# An antibody Fv on the loops of plastocyanin

The starting design is an antibody Fv that sits across the surface loops of chloroplastic plastocyanin from Physcomitrium patens.

Target sequence: AATVKMGGDDGALGFYPKDISVAAGESVTFVNNKGFPHNVVFDEDAVPAGVKTEDINHEDYLNGPNESFSITFKTPGTYEFYCEPHQGAGMKGVVTVS

Starting design: VH: QVQLQESGPGLVKPSETLSLTCTVSGFTGEYFTMHWVRQAPGKGLEWLGVIFSNGSTEYNTPFTSRLTISVDTSKNQFSLKLSSVTAADTAVYYCARTSNLALDHWGQGTLVTVSS VL: EIVLTQSPDFQSVTPKEKVTITCRASQSIRNRLHWYQQKPDQSPKLLIKHASKLESGIPSRFSGSGSGTDFTLTINSLEAEDAATYYCQQSKVALLTFGQGTKLEIK

Co-folded model of the target and the binder:
């Protein structure tokens, strides 16, 4: 299991950490920090074959500090994700599932 | 209630810099994203660019060399500067705020005419 | 760049009619398509977000549908004040784009 902050303590628009490693069947917990709103959406062209991003996206926004959600990853491979409101600011990351 | 108001000179000479301000009032939220959109007379909407709460910007491709968007958070003011203007830059300029990826609050717009 | 193509460019309509406006995206944008109404000499006003979610304060005669590349705005029983230009806009990517607009006029 891993924990990722959404938004830096100084208000930076990023995931902390942005590069995450978990084992298949483990979860990543995303915790809202600063610079919200945030969500987590996966790039359909940058997930393992057979993975449906609609099954792992968290499209609903988190609008307050310390709100959180978890995503469980079953299929090994590389998953690229981003925050939709802040994709233009470069708010993105990668989960590597082994 | 959130209100956005554009202001600046209505007339700008060719080759000069167009400079506009968007003032935000009625909202106490700490984080929002501001867009600039323009509309030439009788034409459609053209997205110019965006500034995020951390001060980073993205500009529409045709404007990358001429456009500067900035923010003064102490005054809740957003600025647009467009350099080297021509008559083609005559338009109504809007600032707009995004919510749920949609532009849900718009200013009333300010007409800028580029004429010698 | 994601290009949005609206149809028709212009439509002359009669009050009480059902009116349909379409927007086609050059690539899939899932449901990240929004509709705006712009009356003469006014700012655009958000009507529909995320393809089908009616914005607060917008009359229920407006509805939206579609996903992927093909989207529809419907006005179920047109009223005179609905004479305006309608724009679709995508937010799938950071570079926002608008459709060219559809102008509705009352016969």
């Amino acid at each position: 299991a891993a924990t990722v902050k959404m938004g830096g303590d100084d208000g930076a628009l990023g995931f902390y950490p942005k590069d995450i490693s978990v084992a298949a069947g483990e979860s990543v917990t995303f915790v809202n920090n600063k610079g919200f709103p945030h969500n987590v959406v996966f790039d359909e062209d940058a997930v393992p074959a057979g993975v449906k991003t609609e099954d792992i996206n968290h499209e609903d926004y988190l609008n307050g500090p310390n709100e959180s959600f978890s995503i469980t990853f079953k299929t090994p491979g590389t998953y690229e994700f981003y925050c939709e409101p802040h994709q233009g600011a470069g708010m993105k990351g990668v989960v590597t599932v082994s | 209630q959130v209100q956005l108001q554009e202001s600046g000179p209505g007339l700008v000479k060719p080759s000069e810099t167009l400079s506009l301000t968007c003032t935000v009032s009625g909202f106490t939220g700490e984080y929002f994203t501001m867009h600039w959109v323009r509309q030439a007379p009788g034409k459609g909407l053209e997205w110019l660019g965006v500034i995020f709460s951390n001060g980073s910007t993205e500009y529409n491709t045709p404007f990358t060399s001429r456009l500067t968007i900035s923010v003064d958070t102490s005054k809740n003011q957003f600025s647009l500067k467009l350099s080297s203007v021509t008559a083609a830059d005559t338009a109504v300029y809007y600032c707009a705020r995004t919510s749920n990826l949609a532009l849900d609050h718009w200013g009333q717009g300010t007409l800028v005419t580029v004429s010698s | 760049e994601i290009v949005l193509t609206q149809s028709p460019d212009f439509q002359s309509v009669t009050p009480k009619e059902k009116v349909t406006i379409t927007c086609r995206a050059s690539q899939s944008i899932r449901n990240r398509l929004h509709w705006y109404q712009q009356k003469p000499d006014q700012s655009p006003k958000l009507l529909i977000k995320h393809a089908s979610k009616l914005e607060s304060g917008i009359p229920s005669r407006f509805s939206g549908s579609g996903s992927g590349t093909d989207f529809t705005l419907t006005i179920n029983s047109l009223e005179a004040e609905d004479a305006a230009t309608y724009y679709c806009q995508q937010s799938k990517v950071a570079l926002l784009t608008f459709g060219q607009g559809t102008k509705l006029e009352i016969k």

However plausible they look, the structures and binding effects here are all computed, not measured. Numbering is sequential along each chain; binder residues are marked VH or VL, and unmarked residues are the target's.

VH supplies the packing. VH Tyr31 lies against Lys34, Gly35 and Phe36, while VH Phe52 covers Leu13, His86, Gly88 and Ala89, with VH Asn54 also on Leu13. In CDR-H3, VH Asn100 meets Tyr61, and VH Leu101 rests on Glu84 and Pro85. The VL side is polar: VL Arg30 and VL Arg32 each form salt bridges with Glu59 and Glu84, and VL Lys92 makes a backbone hydrogen bond to Gln87.

## The acidic patch and CDR-H3

The first step, VH Leu101→Met + VL Arg30→His + VL Arg32→His, ranks far lower than the start, which remains the baseline. The variant has no reliable pose, so only the old contacts can be read. Histidine is shorter than arginine and mostly neutral, so it probably cannot sustain the salt bridges to Glu59 and Glu84, though the methionine may also contribute.

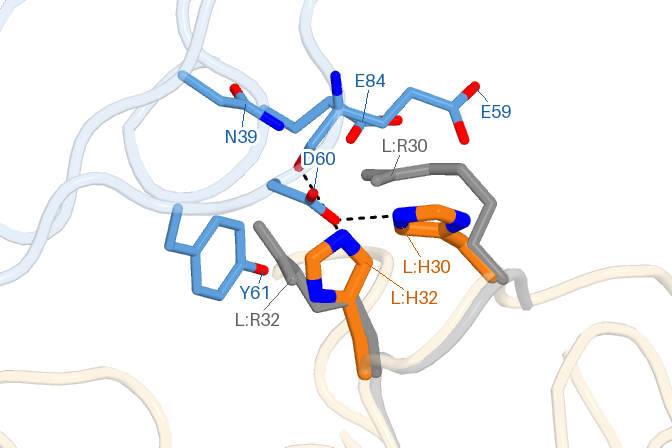
VL Arg30→His + VL Arg32→His near Glu59 and Glu84, with the old binder laid onto the new pose, old side chains gray, new ones orange and target residues blue. In every panel, a dashed line is a polar contact in that particular model; the discussion ignores those that don't recur across predictions.

With VH Asn100→Glu + VL Ala94→Gly, predicted affinity rises, and the pair becomes the baseline. VH Glu100 keeps Tyr61, reaches Pro37 and hydrogen-bonds to Asn63, while VL Gly94 only grazes Gln87. Hydrogen bonds also appear from VH Asn54 to the Ala89 backbone and from VL His50 to Tyr61, although VL Lys92 loses its bond to Gln87. Glutamate's longer reach may help, but neither edit is tested alone.

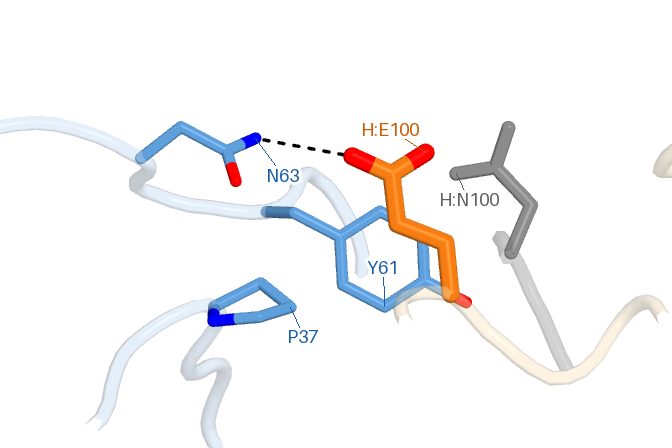
VH Asn100→Glu beside Pro37, Tyr61 and Asn63.

## CDR-H2 and the surface around Tyr61

Predicted affinity falls with VH Asn54→Val + VL Arg32→Val + VL Val93→Gln. VH Val54 touches Gly11 and Leu13, but has no amide to bond with the Ala89 backbone. VL Val32 gives up the salt bridges and scarcely reaches Glu84. A new backbone hydrogen bond from VL Gln93 to Gln87 apparently does not cover these losses.

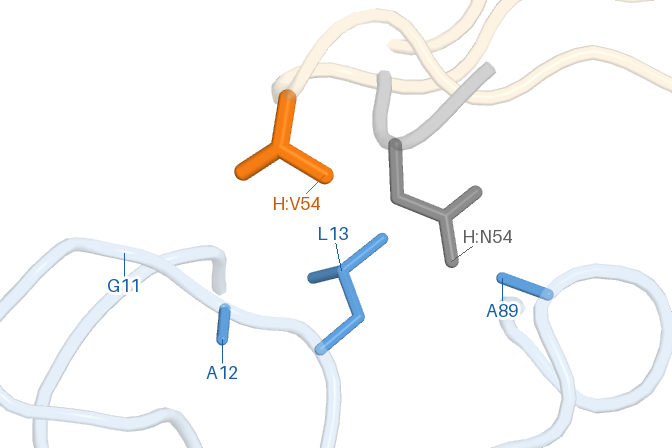
VH Asn54→Val among Gly11, Ala12, Leu13 and Ala89.

VH Ser53→Leu + VL His50→Val + VL Val93→Leu gives a large predicted loss. VL His50 both lay against Tyr61 and hydrogen-bonded to it, and valine does neither. Neither leucine finds a firm contact, and VH Asn54 lets go of Leu13 and Ala89. The added hydrophobic surface seems to go unused while existing contacts loosen.

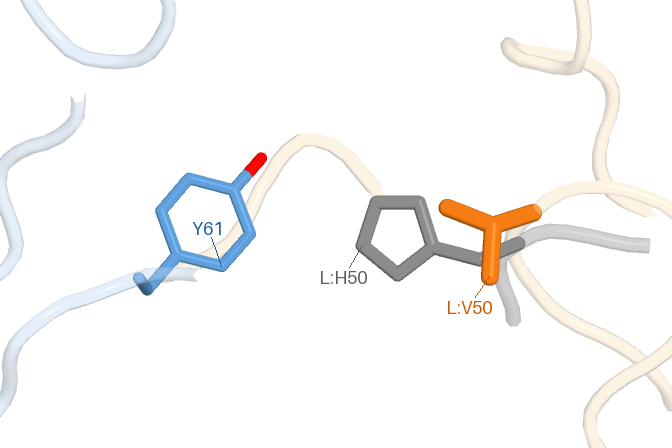
VL His50→Val next to Tyr61.

The next step, VH Phe52→Leu + VH Glu100→Tyr + VH Leu101→Lys, is predicted to impair binding severely. No trustworthy pose emerges. The edits remove the ring over His86, Gly88 and Ala89, replace the carboxylate bonded to Asn63, and put a charge where leucine lay against Tyr61 and Glu84. Any of these could be responsible.

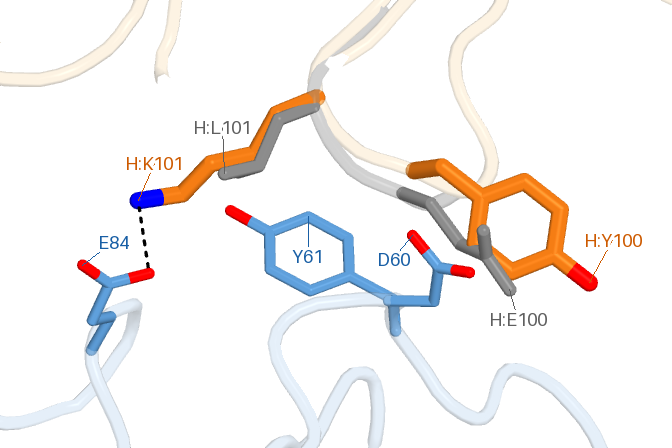
VH Glu100→Tyr + VH Leu101→Lys near Asp60, Tyr61 and Glu84, with the old binder overlaid on the new pose.

VH Ser53→Trp + VH Ser56→Val + VH Leu101→Tyr ranks far lower, and the baseline stays. Previously VH Ser53 brushed Leu13, VH Ser56 met Ala89, and VH Leu101 sat on Tyr61 and Glu84. Every replacement is bulkier, so crowding is plausible, but the placement is too uncertain to confirm it.

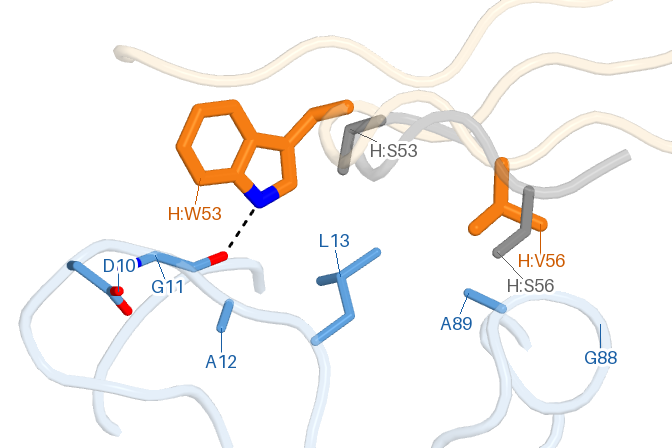
VH Ser53→Trp + VH Ser56→Val with Gly11, Leu13, Gly88 and Ala89.

## The His86 loop and its acidic neighbours

For VH Phe52→Tyr + VH Glu58→Phe + VL Gly94→Ala, predicted affinity is higher, and all three edits carry forward. VH Tyr52 retains the ring's contacts, takes in Leu13 and hydrogen-bonds to the Gly88 backbone. VH Phe58 rests on Gly88 as the glutamate did; glycine leaves its backbone exposed, which may suit a flat ring. The restored VL Ala94 sits against Gln87, and VL Lys92 regains its bond there, while VH Asn54 loses its bond to Ala89. A closer fit around this loop is the likely shared benefit.

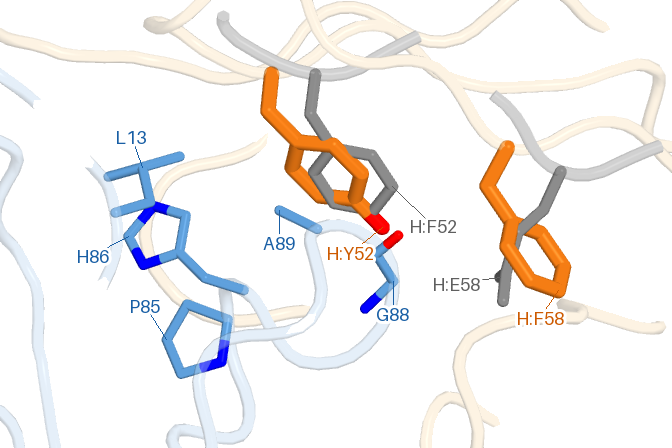
VH Phe52→Tyr + VH Glu58→Phe beside Leu13, His86, Gly88 and Ala89.

Against this baseline, VL Arg32→Ile + VL Lys92→Arg ranks lower. Isoleucine cannot pair with Glu59 or Glu84, and merely brushes the latter. VL Arg92 keeps the backbone bond to Gln87 but trades lysine's salt bridge with Glu44 for a hydrogen bond to Tyr82. Both edits thus reduce charge pairing, which probably explains the drop.

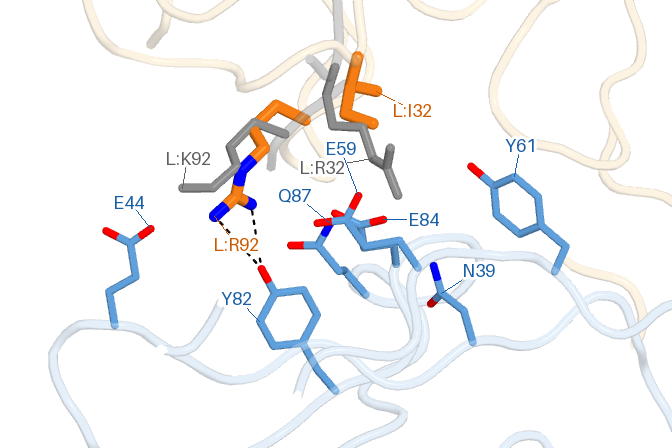
VL Arg32→Ile + VL Lys92→Arg with Glu44, Glu59, Tyr82, Glu84 and Gln87.

After VH Thr33→Asn + VL Arg32→Tyr, predicted affinity falls steeply, and the complex cannot be placed with confidence. VH Thr33 had only a glancing contact with His86, whereas VL Arg32 paired with Glu59 and Glu84. The missing charge is the natural suspect, though asparagine may add its own penalty.

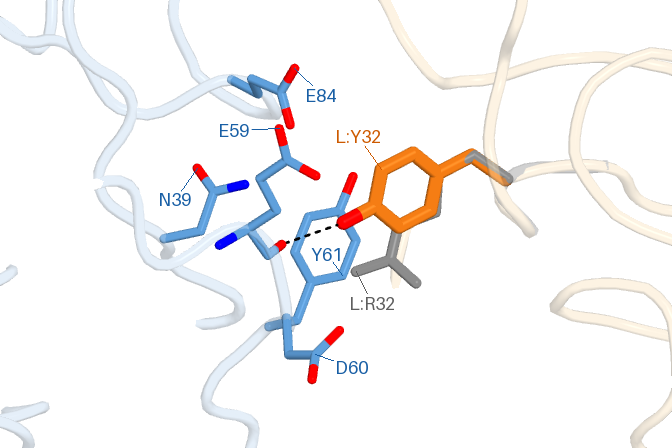
VL Arg32→Tyr near Glu59, Tyr61 and Glu84, with the old binder superposed on the new pose.

## CDR-H1 and CDR-H2 over Leu13, Gly35 and Pro85

VH Thr33→Ile + VH Ser53→Phe + VH Thr98→Glu brings a predicted gain and becomes the baseline. VH Ile33 settles against the Pro85 ring, and VH Phe53 spreads over Gly11, Leu13 and Gly35, a surface serine hardly reached. VH Asn54 now hydrogen-bonds to the Gly11 backbone, while VH Glu98 only skims Pro85. The new nonpolar packing plausibly outweighs VH Glu100 losing hold of Tyr61 and Asn63, though the edits' shares cannot be separated.

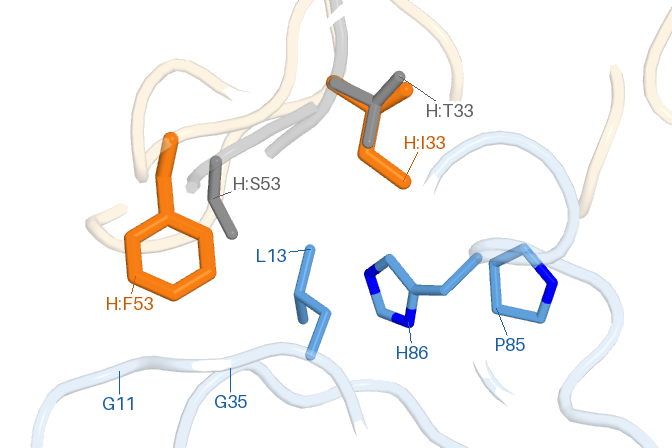
VH Thr33→Ile + VH Ser53→Phe with Gly11, Leu13, Gly35, Pro85 and His86.

With VH Tyr31→Ala + VH Ile33→Tyr, predicted affinity is far lower. Alanine abandons Lys34, Gly35 and Phe36. VH Tyr33 lies against Pro85 and His86 and hydrogen-bonds to the histidine, but VH Phe53 comes away from Gly11, Leu13 and Gly35. That local bond seems a poor exchange for so much aromatic packing.

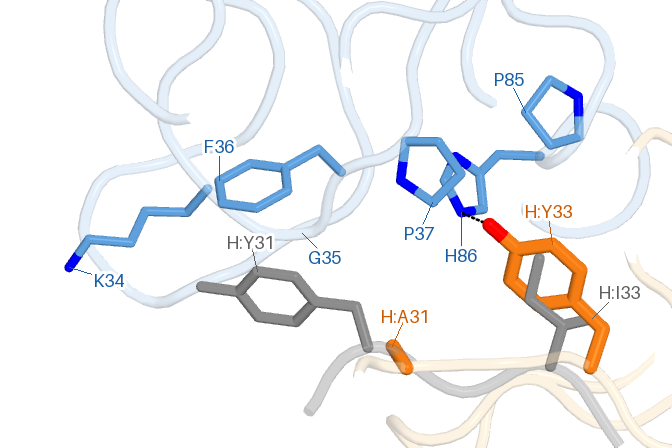
VH Tyr31→Ala + VH Ile33→Tyr near Lys34, Gly35, Phe36, Pro85 and His86.

A large predicted loss follows VH Tyr52→Asp + VH Asn54→Met. Aspartate hydrogen-bonds to His86 but replaces neither the ring's broad coverage nor its bond to Gly88. VH Met54 touches Gly35 in place of Gly11 and Leu13. VH Glu100 also ends up close to Asp60, where like charges may repel.

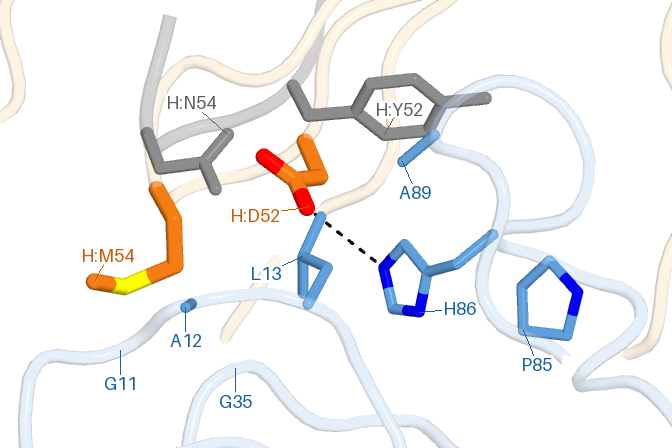
VH Tyr52→Asp + VH Asn54→Met among Gly11, Leu13, Gly35, His86 and Ala89.

VH Tyr31→Phe + VH Ile33→Asp + VL Ala94→Ser is predicted to impair binding greatly. VH Phe31 preserves tyrosine's contacts. VH Asp33 swaps packing on Pro85 for a hydrogen bond to His86, and VL Ser94 swaps packing on Gln87 for a bond to the Gly88 backbone. Meanwhile VH Tyr52 loses its own bond to Gly88, and VH Phe53 leaves Gly11 and Leu13. The new polar groups may not repay the lost packing and the cost of shedding water.

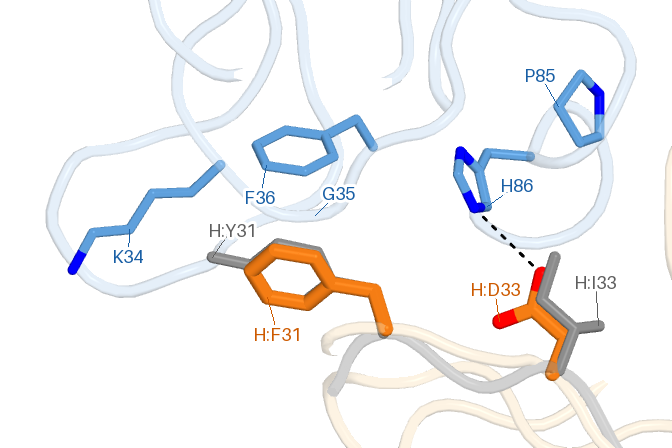
VH Tyr31→Phe + VH Ile33→Asp beside Lys34, Gly35, Phe36, Pro85 and His86.

VH Phe53→Thr + VH Phe58→Tyr + VL Ser91→Leu ranks lower. Threonine retains only a faint touch on Leu13, and VH Asn54 loses its bond to Gly11. VH Tyr58 still rests on Gly88, and VL Leu91 is as marginal at Gln87 as serine was, so the missing ring is the likeliest cause.

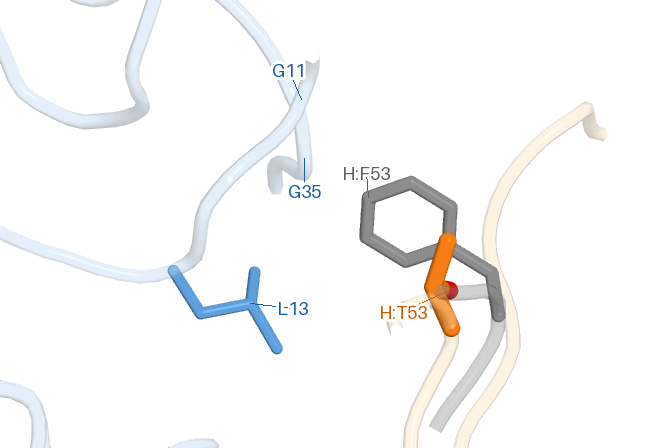
VH Phe53→Thr with Gly11, Leu13 and Gly35.

## The whole interface

The best design ranks far higher than the start and has a confidently predicted interface. It carries VH Thr33→Ile + VH Phe52→Tyr + VH Ser53→Phe + VH Glu58→Phe + VH Thr98→Glu + VH Asn100→Glu, with VL back at its starting sequence.

Final design: VH: QVQLQESGPGLVKPSETLSLTCTVSGFTGEYFIMHWVRQAPGKGLEWLGVIYFNGSTFYNTPFTSRLTISVDTSKNQFSLKLSSVTAADTAVYYCARESELALDHWGQGTLVTVSS VL: EIVLTQSPDFQSVTPKEKVTITCRASQSIRNRLHWYQQKPDQSPKLLIKHASKLESGIPSRFSGSGSGTDFTLTINSLEAEDAATYYCQQSKVALLTFGQGTKLEIK

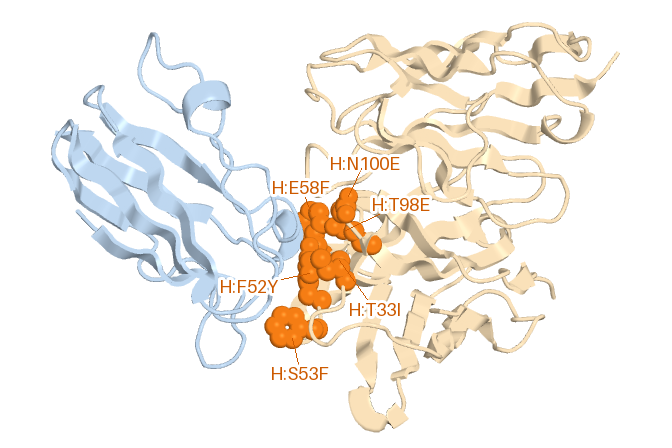
The final complex, with the target pale blue, the binder pale orange and side chains that differ from the start as orange spheres.

Since edits always come in groups, preferences at single positions are inferences. The predictions favor positive charge facing Glu44, Glu59 and Glu84, supplied by VL Arg30, VL Arg32 and VL Lys92. Over the neighbouring loops they favor rings: VH Tyr31 along Lys34 to Phe36, VH Tyr52 over His86 and bonded to Gly88, VH Phe53 across Gly11, Leu13 and Gly35, and VH Phe58 on Gly88. Aliphatic VH Ile33 and VH Leu101 suit Pro85, small VL Ala94 fits against Gln87, and VH Asn54 offers an amide to the target's backbone.

They argue against removing the VL arginines, shrinking those rings, or trading packing on Pro85 for a hydrogen bond to His86. Nor is bulk alone a safe guide: leucine and tryptophan at VH position 53 both appear in much lower-ranked variants. What the predictions favor is a side chain shaped to cover the loop surface while the salt bridges stay in place.